The target is a PAAR domain-containing protein from Aquitalea, possibly a single domain of it: MSRYAIRQHDSLTGGGEVLDVIPDGPVVEGIGLSFVGGKAKCFRCGQVGTIVADGPRGSVGGLNGYTVALNNDLVMCHCPVPPRLLHSSTAWQVD

The starting design is a minibinder of 68 residues: DQQEVEEILQEMEQLLKKFKFKNKKGKRFARFVRKDIRRARRKGQSVRELQQDFQLYAQQFEQLAQEQ

A model of the two together, with the target as the first chain:
């Protein structure tokens, strides 16, 4: 299963928006990469939630101590079933 | 092995020497990479993780140089 990096403004299942990026970090197609522990707005419950890693991550580097957020990572908001992150770019894929 | 790790880290350091930026964006990214090299030496990272980091960083240095 392909895992793609999540960038700022990427959406969530049920609607939403990734807010945080790795400070001064790399960009993919002009938009900064987000990270586990960063914030994302969930439009379903209206809350700003925290990105939590889920599933196998392959060989993801230690980007200055940040763990890059990947598609299908969870957002811990107030929804009974946490939404998942949806990637918009396929330019950087993690095995 | 540790020889491959050191070779990749030295290649990252060569990126820092090759690309000198006058603008804030480039200087901040160079600092990000420099800090990551120090962290990688201290924490130990796999060859595969470092190869992915190097490819990403090299690509971004080239992009930032074109924007400068």
């Amino acid at each position: 299963m392909s895992r793609y990096a999540i960038r700022q403004h990427d959406s969530l299942t049920g609607g939403g928006e990734v807010l945080d990026v790795i400070p001064d970090g790399p960009v993919v197609e002009g938009i900064g990469l987000s990270f586990v522990g960063g914030k994302a707005k969930c439009f379903r419950c209206g809350q700003v939630g925290t990105i939590v890693a889920d599933g196998p991550r392959g060989s993801v580097g230690g980007l200055n101590g940040y763990t890059v957020a990947l598609n299908n990572d969870l957002v811990m908001c107030h929804c009974p079933v946490p939404p998942r992150l949806l990637h918009s770019s396929t330019a950087w894929q993690v095995d | 092995d540790q020889q491959e790790v050191e070779e990749i880290l030295q290649e990252m350091e060569q990126l820092l020497k090759k690309f000198k930026f006058k603008n804030k964006k480039g200087k901040r990214f160079a600092r990000f990479v420099r800090k990551d090299i120090r962290r990688a030496r201290r924490k130990g990272q796999s060859v595969r993780e470092l190869q992915q980091d190097f490819q990403l960083y090299a690509q971004q240095f080239e992009q930032l140089a074109q924007e400068q």

The site consists of target loops, taking in I22 through G30, L33, S59 through G65, and A91 through D95. The binder faces it mainly with its second and third helices. All structures and binding effects here are computed predictions, and none has been measured in a laboratory. Each step is made on, and compared with, the best design so far, called the template. Substitutions always refer to the binder.

What happens when step 1 combines F32->Y, E49->R and Q52->H?

Result: The variant comes out far behind in the prediction, with no reliable placement on the target. In the template, F32 of helix 2 nestles among target I22, D24, G25, P26, L63 and N64, while E49 and Q52 of helix 3 meet target S59. Burying a hydroxyl or reversing a charge could be costly, but the effects cannot be separated.

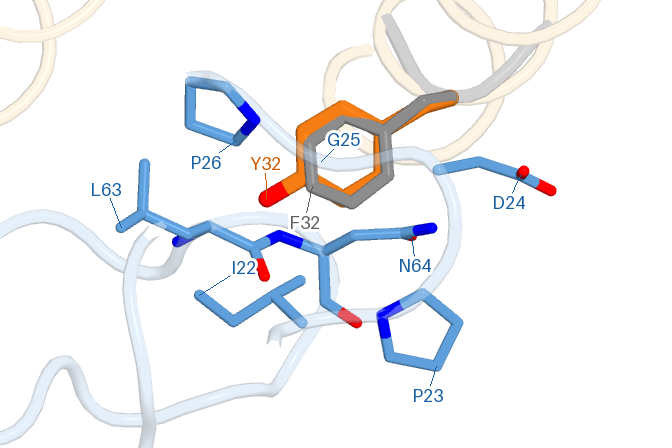
F32->Y overlaid on the template's pose near target I22, P26 and L63, with the old side chain gray, the new one orange and target residues blue. Here and below, any dashes link polar atoms that lie close in one sampled model; only those that persist from model to model count as bonds in the text.

How do F29->L, R48->K and L56->I fare in step 2?

Result: Together they are predicted to diminish binding sharply. On helix 2, L29 keeps target P26 but loses the phenylalanine's contact with target G25. On helix 3, K48 and I56 retain their predecessors' partners. Binder D36 also parts from target L63, so even conservative changes seem able to disturb the fit.

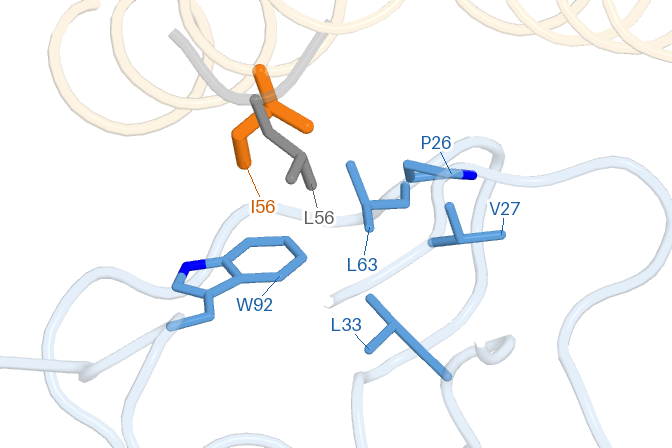
L56->I beside target P26, L33, L63 and W92.

What does step 3 bring with D36->L, Q52->T and Q60->W?

Result: This is a much poorer predicted binder, and its pose is uncertain. Binder D36 on helix 2 and Q60 on helix 3 normally hydrogen-bond to the backbone of target N64 and V27, respectively. Leucine cannot make such a bond with its side chain, and tryptophan is far bulkier than glutamine, so either may contribute.

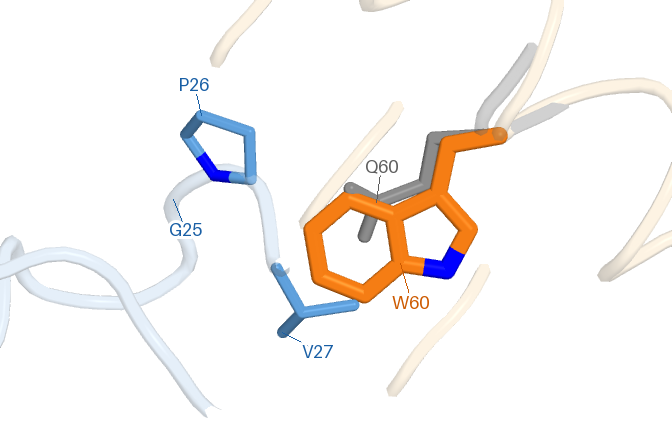
Q60->W superimposed on the template's pose, with target G25, P26 and V27.

Step 4 makes F32->Q alone. What follows?

Result: It is predicted to destabilize the complex severely, leaving no dependable binding mode. The original ring bridges two target loops, the one holding P26 and the one holding L63. A flexible, polar glutamine presumably cannot replace that broad hydrophobic surface.

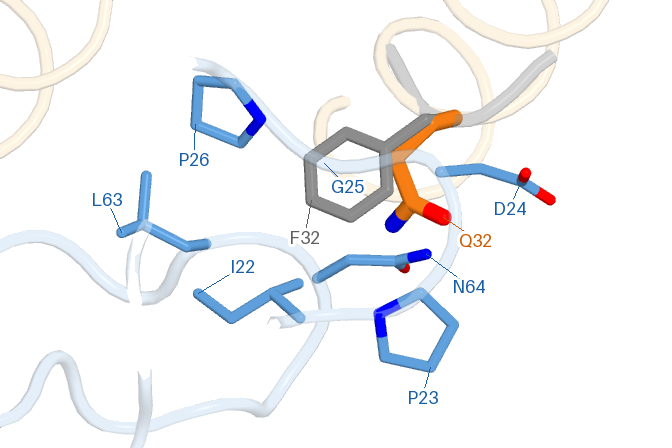
F32->Q placed on the template's pose among target I22, G25, P26, L63 and N64.

What is the effect of L56->M in step 5?

Result: The variant is expected to be a weaker binder. Methionine preserves the leucine's contacts with target P26 and W92 and adds target L63, so the contacts do not explain the decline. Its greater flexibility may make it more costly to hold in place.

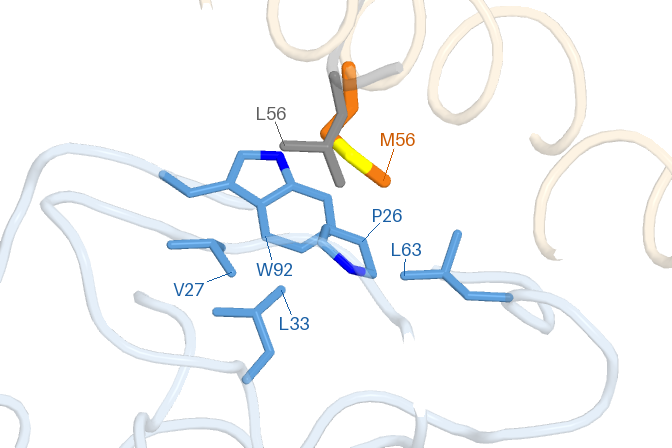
L56->M with target P26, L63 and W92.

Where do F32->L, R39->K and Q60->L leave the design in step 6?

Result: It falls far behind in the prediction and has no convincing pose. The substitutions remove the central aromatic ring, shorten the helix 2 residue lying against target N64 and G65, and eliminate the amide near target V27. Losing the ring is a plausible cause given step 4, though it is not isolated here.

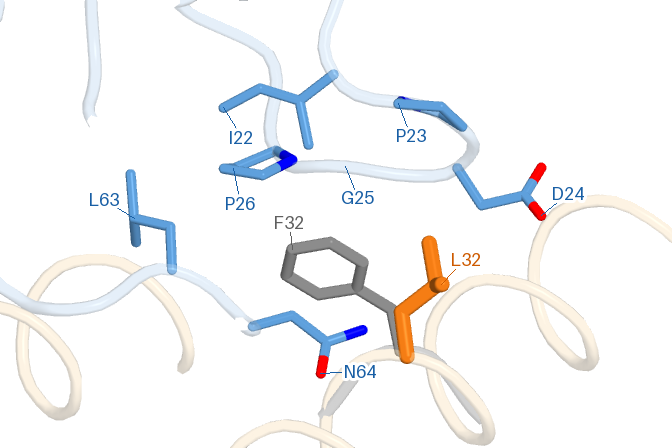
F32->L overlaid on the template's pose, near target I22, P26 and L63.

What comes of pairing K35->N with D53->S in step 7?

Result: The pair is predicted to boost binding, and both substitutions enter the template. Position 35 on helix 2 only grazes target N64, before and after. On helix 3, D53 brushes target G61, G62 and L63, while S53 brushes just the leucine. These faint contacts offer no clear explanation, although a small, neutral serine may sit more easily beside the loop.

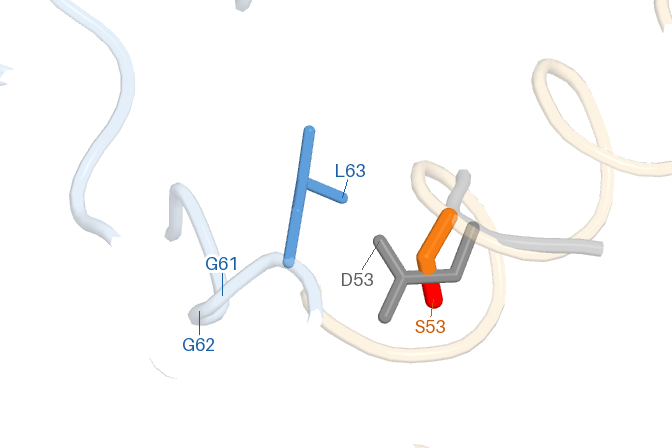
D53->S next to target G61, G62 and L63.

How does the complex respond to Q45->E in step 8?

Result: The substitution is predicted to stabilize the complex and is carried forward. In the loop between binder helices 2 and 3, glutamine only skims target G61 and G62. Glutamate settles against G61 and hydrogen-bonds to the backbone of G62. Binder D36 and R39 also gain hydrogen bonds to the backbone of target L63 and G62, respectively. Glycines leave their backbone accessible, which probably suits a strong acceptor such as a carboxylate.

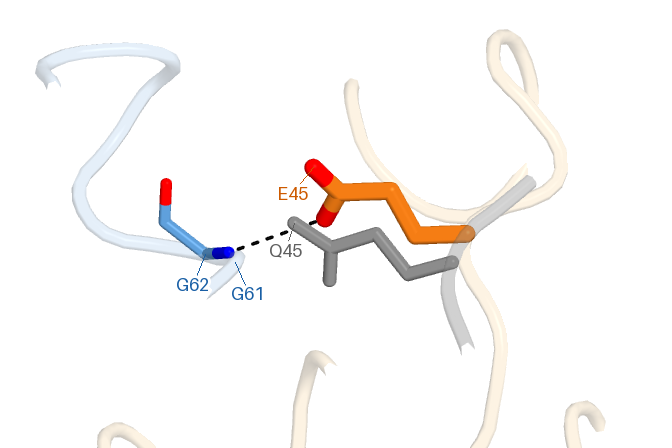
Q45->E beside target G61 and G62.

What happens with F29->L and E49->P in step 9?

Result: The design is expected to be a much weaker binder. L29 again loses target G25. In this template, E49 hydrogen-bonds to target S59 and, backbone to backbone, to target G61. Proline touches both but forms neither bond, and it has no backbone NH to donate. A new salt bridge from binder R48 to target D95 evidently does not compensate.

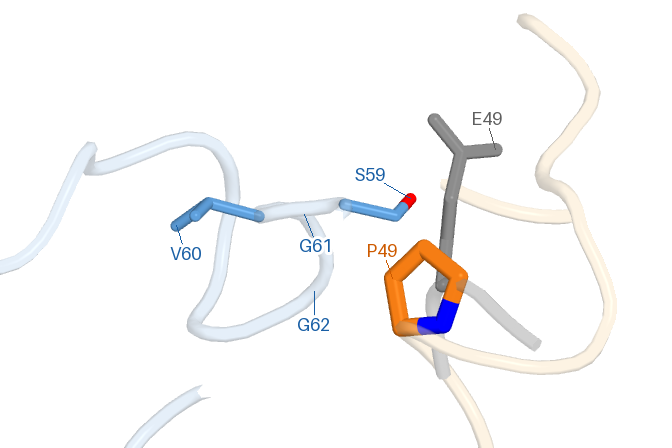
E49->P along target S59, V60, G61 and G62.

Step 10 puts F29->V, F32->M and D36->Y on helix 2. How does it turn out?

Result: The variant comes out far behind in the prediction, with no trustworthy pose. Both rings covering target G25 and P26 are gone, as is the aspartate that bonds to the backbone of target L63 and N64. Any of these losses could matter.

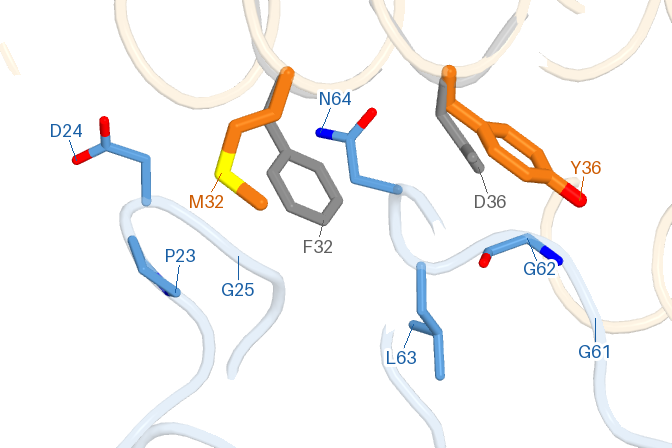
F32->M and D36->Y superimposed on the template's pose, with target G25, G62, L63 and N64.

What does Y57->V do in step 11?

Result: It is predicted to diminish binding greatly. From helix 3, the tyrosine rests against target P26 and L63 and hydrogen-bonds to the backbone of L63. Valine makes no lasting contact with the target, apparently because it lacks the reach, the ring and the hydroxyl.

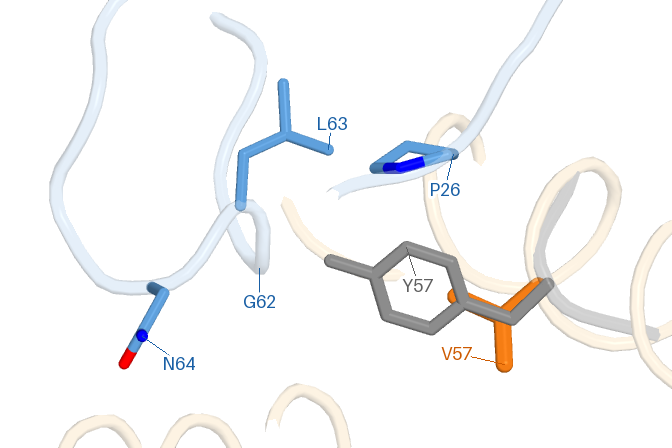
Y57->V near target P26, G62, L63 and N64.

How does F29->N perform alone in step 12?

Result: It yields a much poorer predicted binder. Phenylalanine lies over target G25 and P26, whereas asparagine hardly reaches them, and binder D36 and R39 lose contacts with the other target loop too. Given that the leucine variants also lose G25, a large, flat side chain seems best suited to this glycine-proline surface.

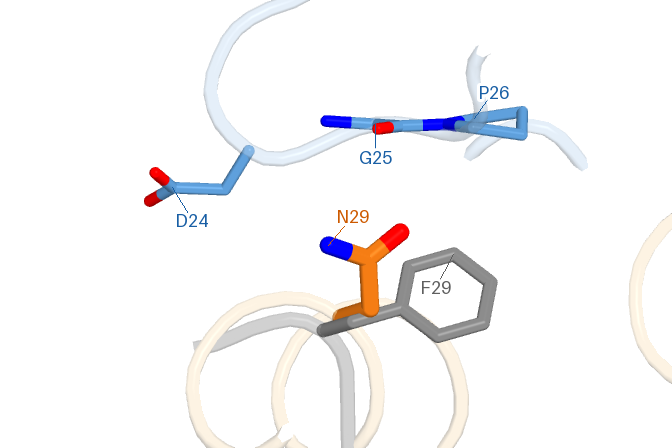
F29->N facing target D24, G25 and P26.

What is the outcome of N35->Q with Q60->A in step 13?

Result: The combination is predicted to destabilize the complex substantially. Q35 gains a hydrogen bond to target N64, but A60 gives up both the contact with target P26 and the bond to the backbone of target V27. The hold of binder D36 and E45 on the target's glycine-rich loop also loosens. The losses appear to outweigh the gain.

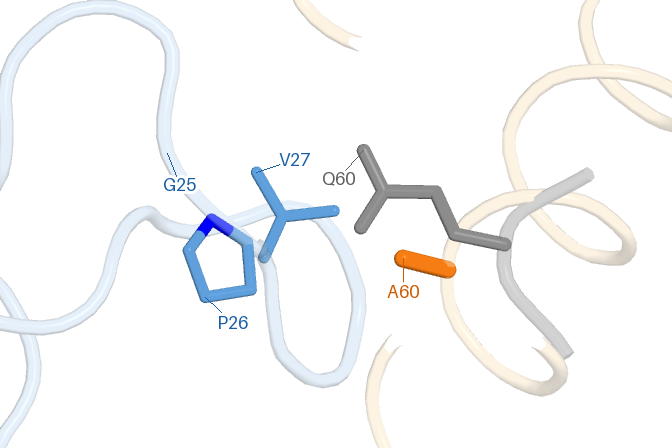
Q60->A beside target G25, P26 and V27.

Step 14 changes helix 3 with E49->Q, F54->Y and Q60->S. What results?

Result: The variant comes out ahead in the prediction and becomes the template, with all three substitutions. Q49 lies against target S59 and G61 without the glutamate's hydrogen bonds, and position 54 stays off the target. Unlike alanine, S60 keeps the contact with target P26 and the bond to the backbone of target V27. Binder L56 now reaches target L33, and binder Q59 bonds to the backbone of target A91. No single substitution can be credited.

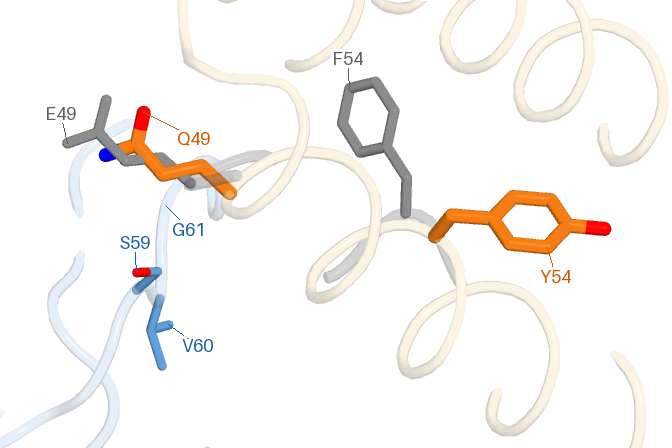
E49->Q and F54->Y, with target S59, V60 and G61.

What follows from L56->G in step 15?

Result: This is a poorer predicted binder. Leucine fills a hydrophobic patch formed by target P26, L33 and W92, whereas glycine retains only a slight touch on W92. The patch is probably left uncovered, and glycine may also make the helix less stable.

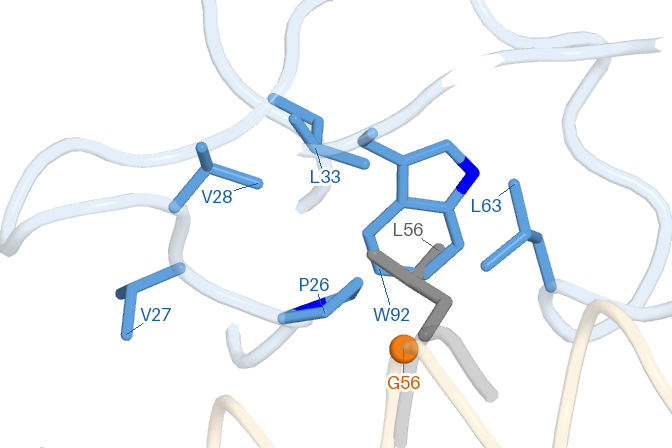
L56->G amid target P26, L33, L63 and W92.

How do Y57->R and S60->K fare in step 16?

Result: A far weaker binder is expected, and no pose can be assigned with assurance. Both original residues touch target P26 and bond to target backbone. Long, positively charged replacements probably suit this largely nonpolar surface poorly, though their separate effects are unknown.

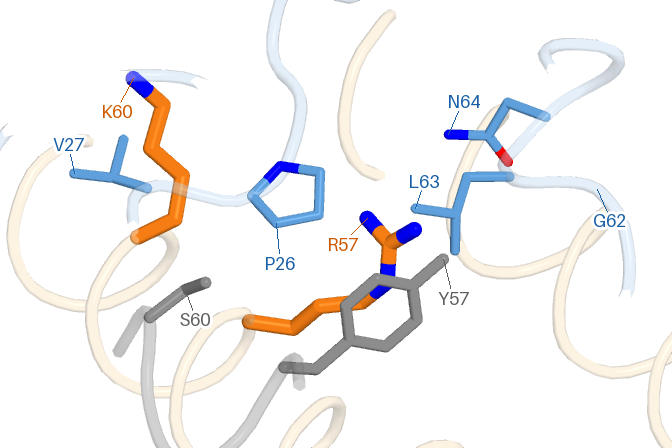
Y57->R and S60->K near target P26, V27 and L63.

What do R28->P and Q59->D bring in step 17?

Result: They are predicted to diminish binding drastically, and the placement becomes unreliable. Binder R28 normally lies against target D24, and proline may distort helix 2 just before F29. On helix 3, aspartate is shorter than glutamine and lacks its donor group, which could cost the bond to the backbone of target A91.

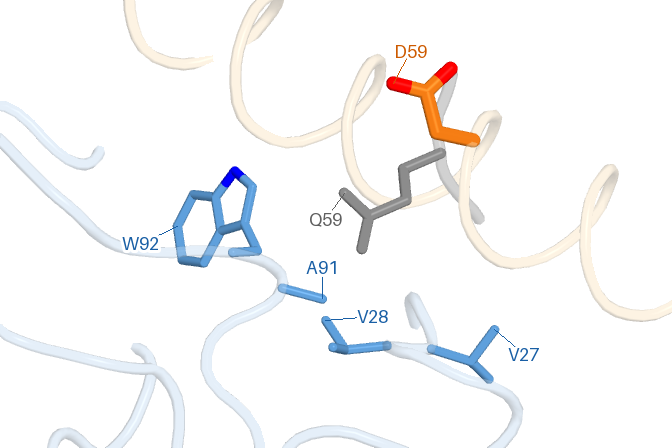
Q59->D overlaid on the template's pose, with target V27, V28, A91 and W92.

Where does step 18 land with F29->V, Q52->R and L56->A?

Result: It lands far behind in the prediction. R52 trades the glutamine's bond to the backbone of target D95 for a salt bridge with that residue and a hydrogen bond to target S59. V29 still touches target G25 and P26, but A56 keeps only target W92, and binder D36 loses target G62 and L63. The new polar links seem unable to offset two smaller hydrophobic side chains.

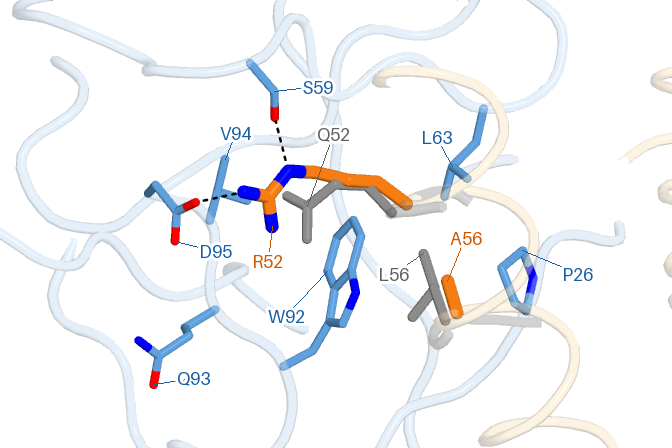
Q52->R and L56->A with target P26, S59, W92 and D95.

What happens when step 19 joins L56->F and Q59->V?

Result: The pair is predicted to destabilize the complex markedly. F56 adds target L63 to the leucine's partners, and V59 exchanges the bond to target A91 for contact with target W92. Meanwhile, binder D36 loses hydrogen bonds to target L63 and N64. The extra bulk may shift the binder, though neither substitution is isolated.

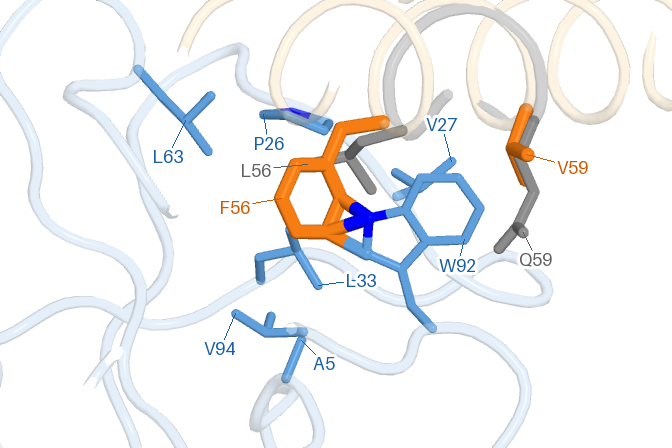
L56->F and Q59->V among target P26, L33, L63 and W92.

The best design overall is that of step 14, carrying K35->N, Q45->E, E49->Q, D53->S, F54->Y and Q60->S. It is expected to be a much stronger binder than the starting design, and its interface is modelled with confidence. Its sequence is: DQQEVEEILQEMEQLLKKFKFKNKKGKRFARFVRNDIRRARRKGESVRQLQQSYQLYAQSFEQLAQEQ

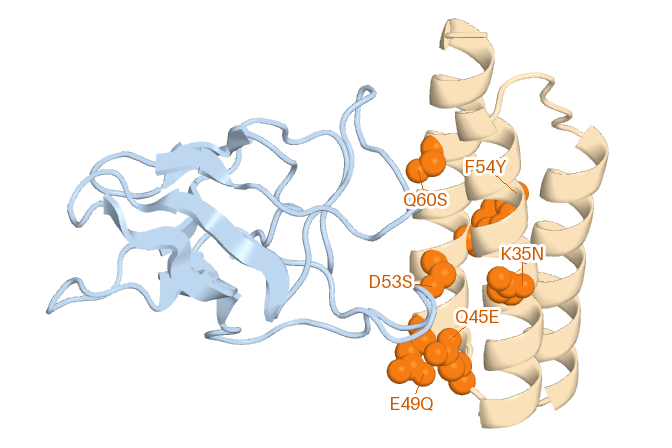
The whole final complex, with the target pale blue, the binder pale orange and side chains that differ from the start as orange spheres.

What does this target want from a binder?

The predictions favor an aromatic core around target P26 and L63. Binder F29 covers the glycine-proline surface, F32 bridges the two loops, and Y57 combines a ring with a hydrogen bond to target backbone. Beside them, leucine at binder position 56 suits target P26, L33 and W92 better than methionine or glycine.

Around that core, the predictions favor polar residues that engage exposed backbone. Binder D36, E45 and S53 line the target loop from G61 to N64, S60 meets target V27, and Q59 meets target A91. Of these, only E45 is tested alone. Both glutamine and serine supply the bond at binder position 60.

The predictions argue against replacing the core aromatics with smaller or polar residues and, less directly, against prolines in the contacting helices or large side chains at position 60. An added contact or salt bridge is no assurance of better predicted binding, especially when binder D36 loses part of its hold on the target.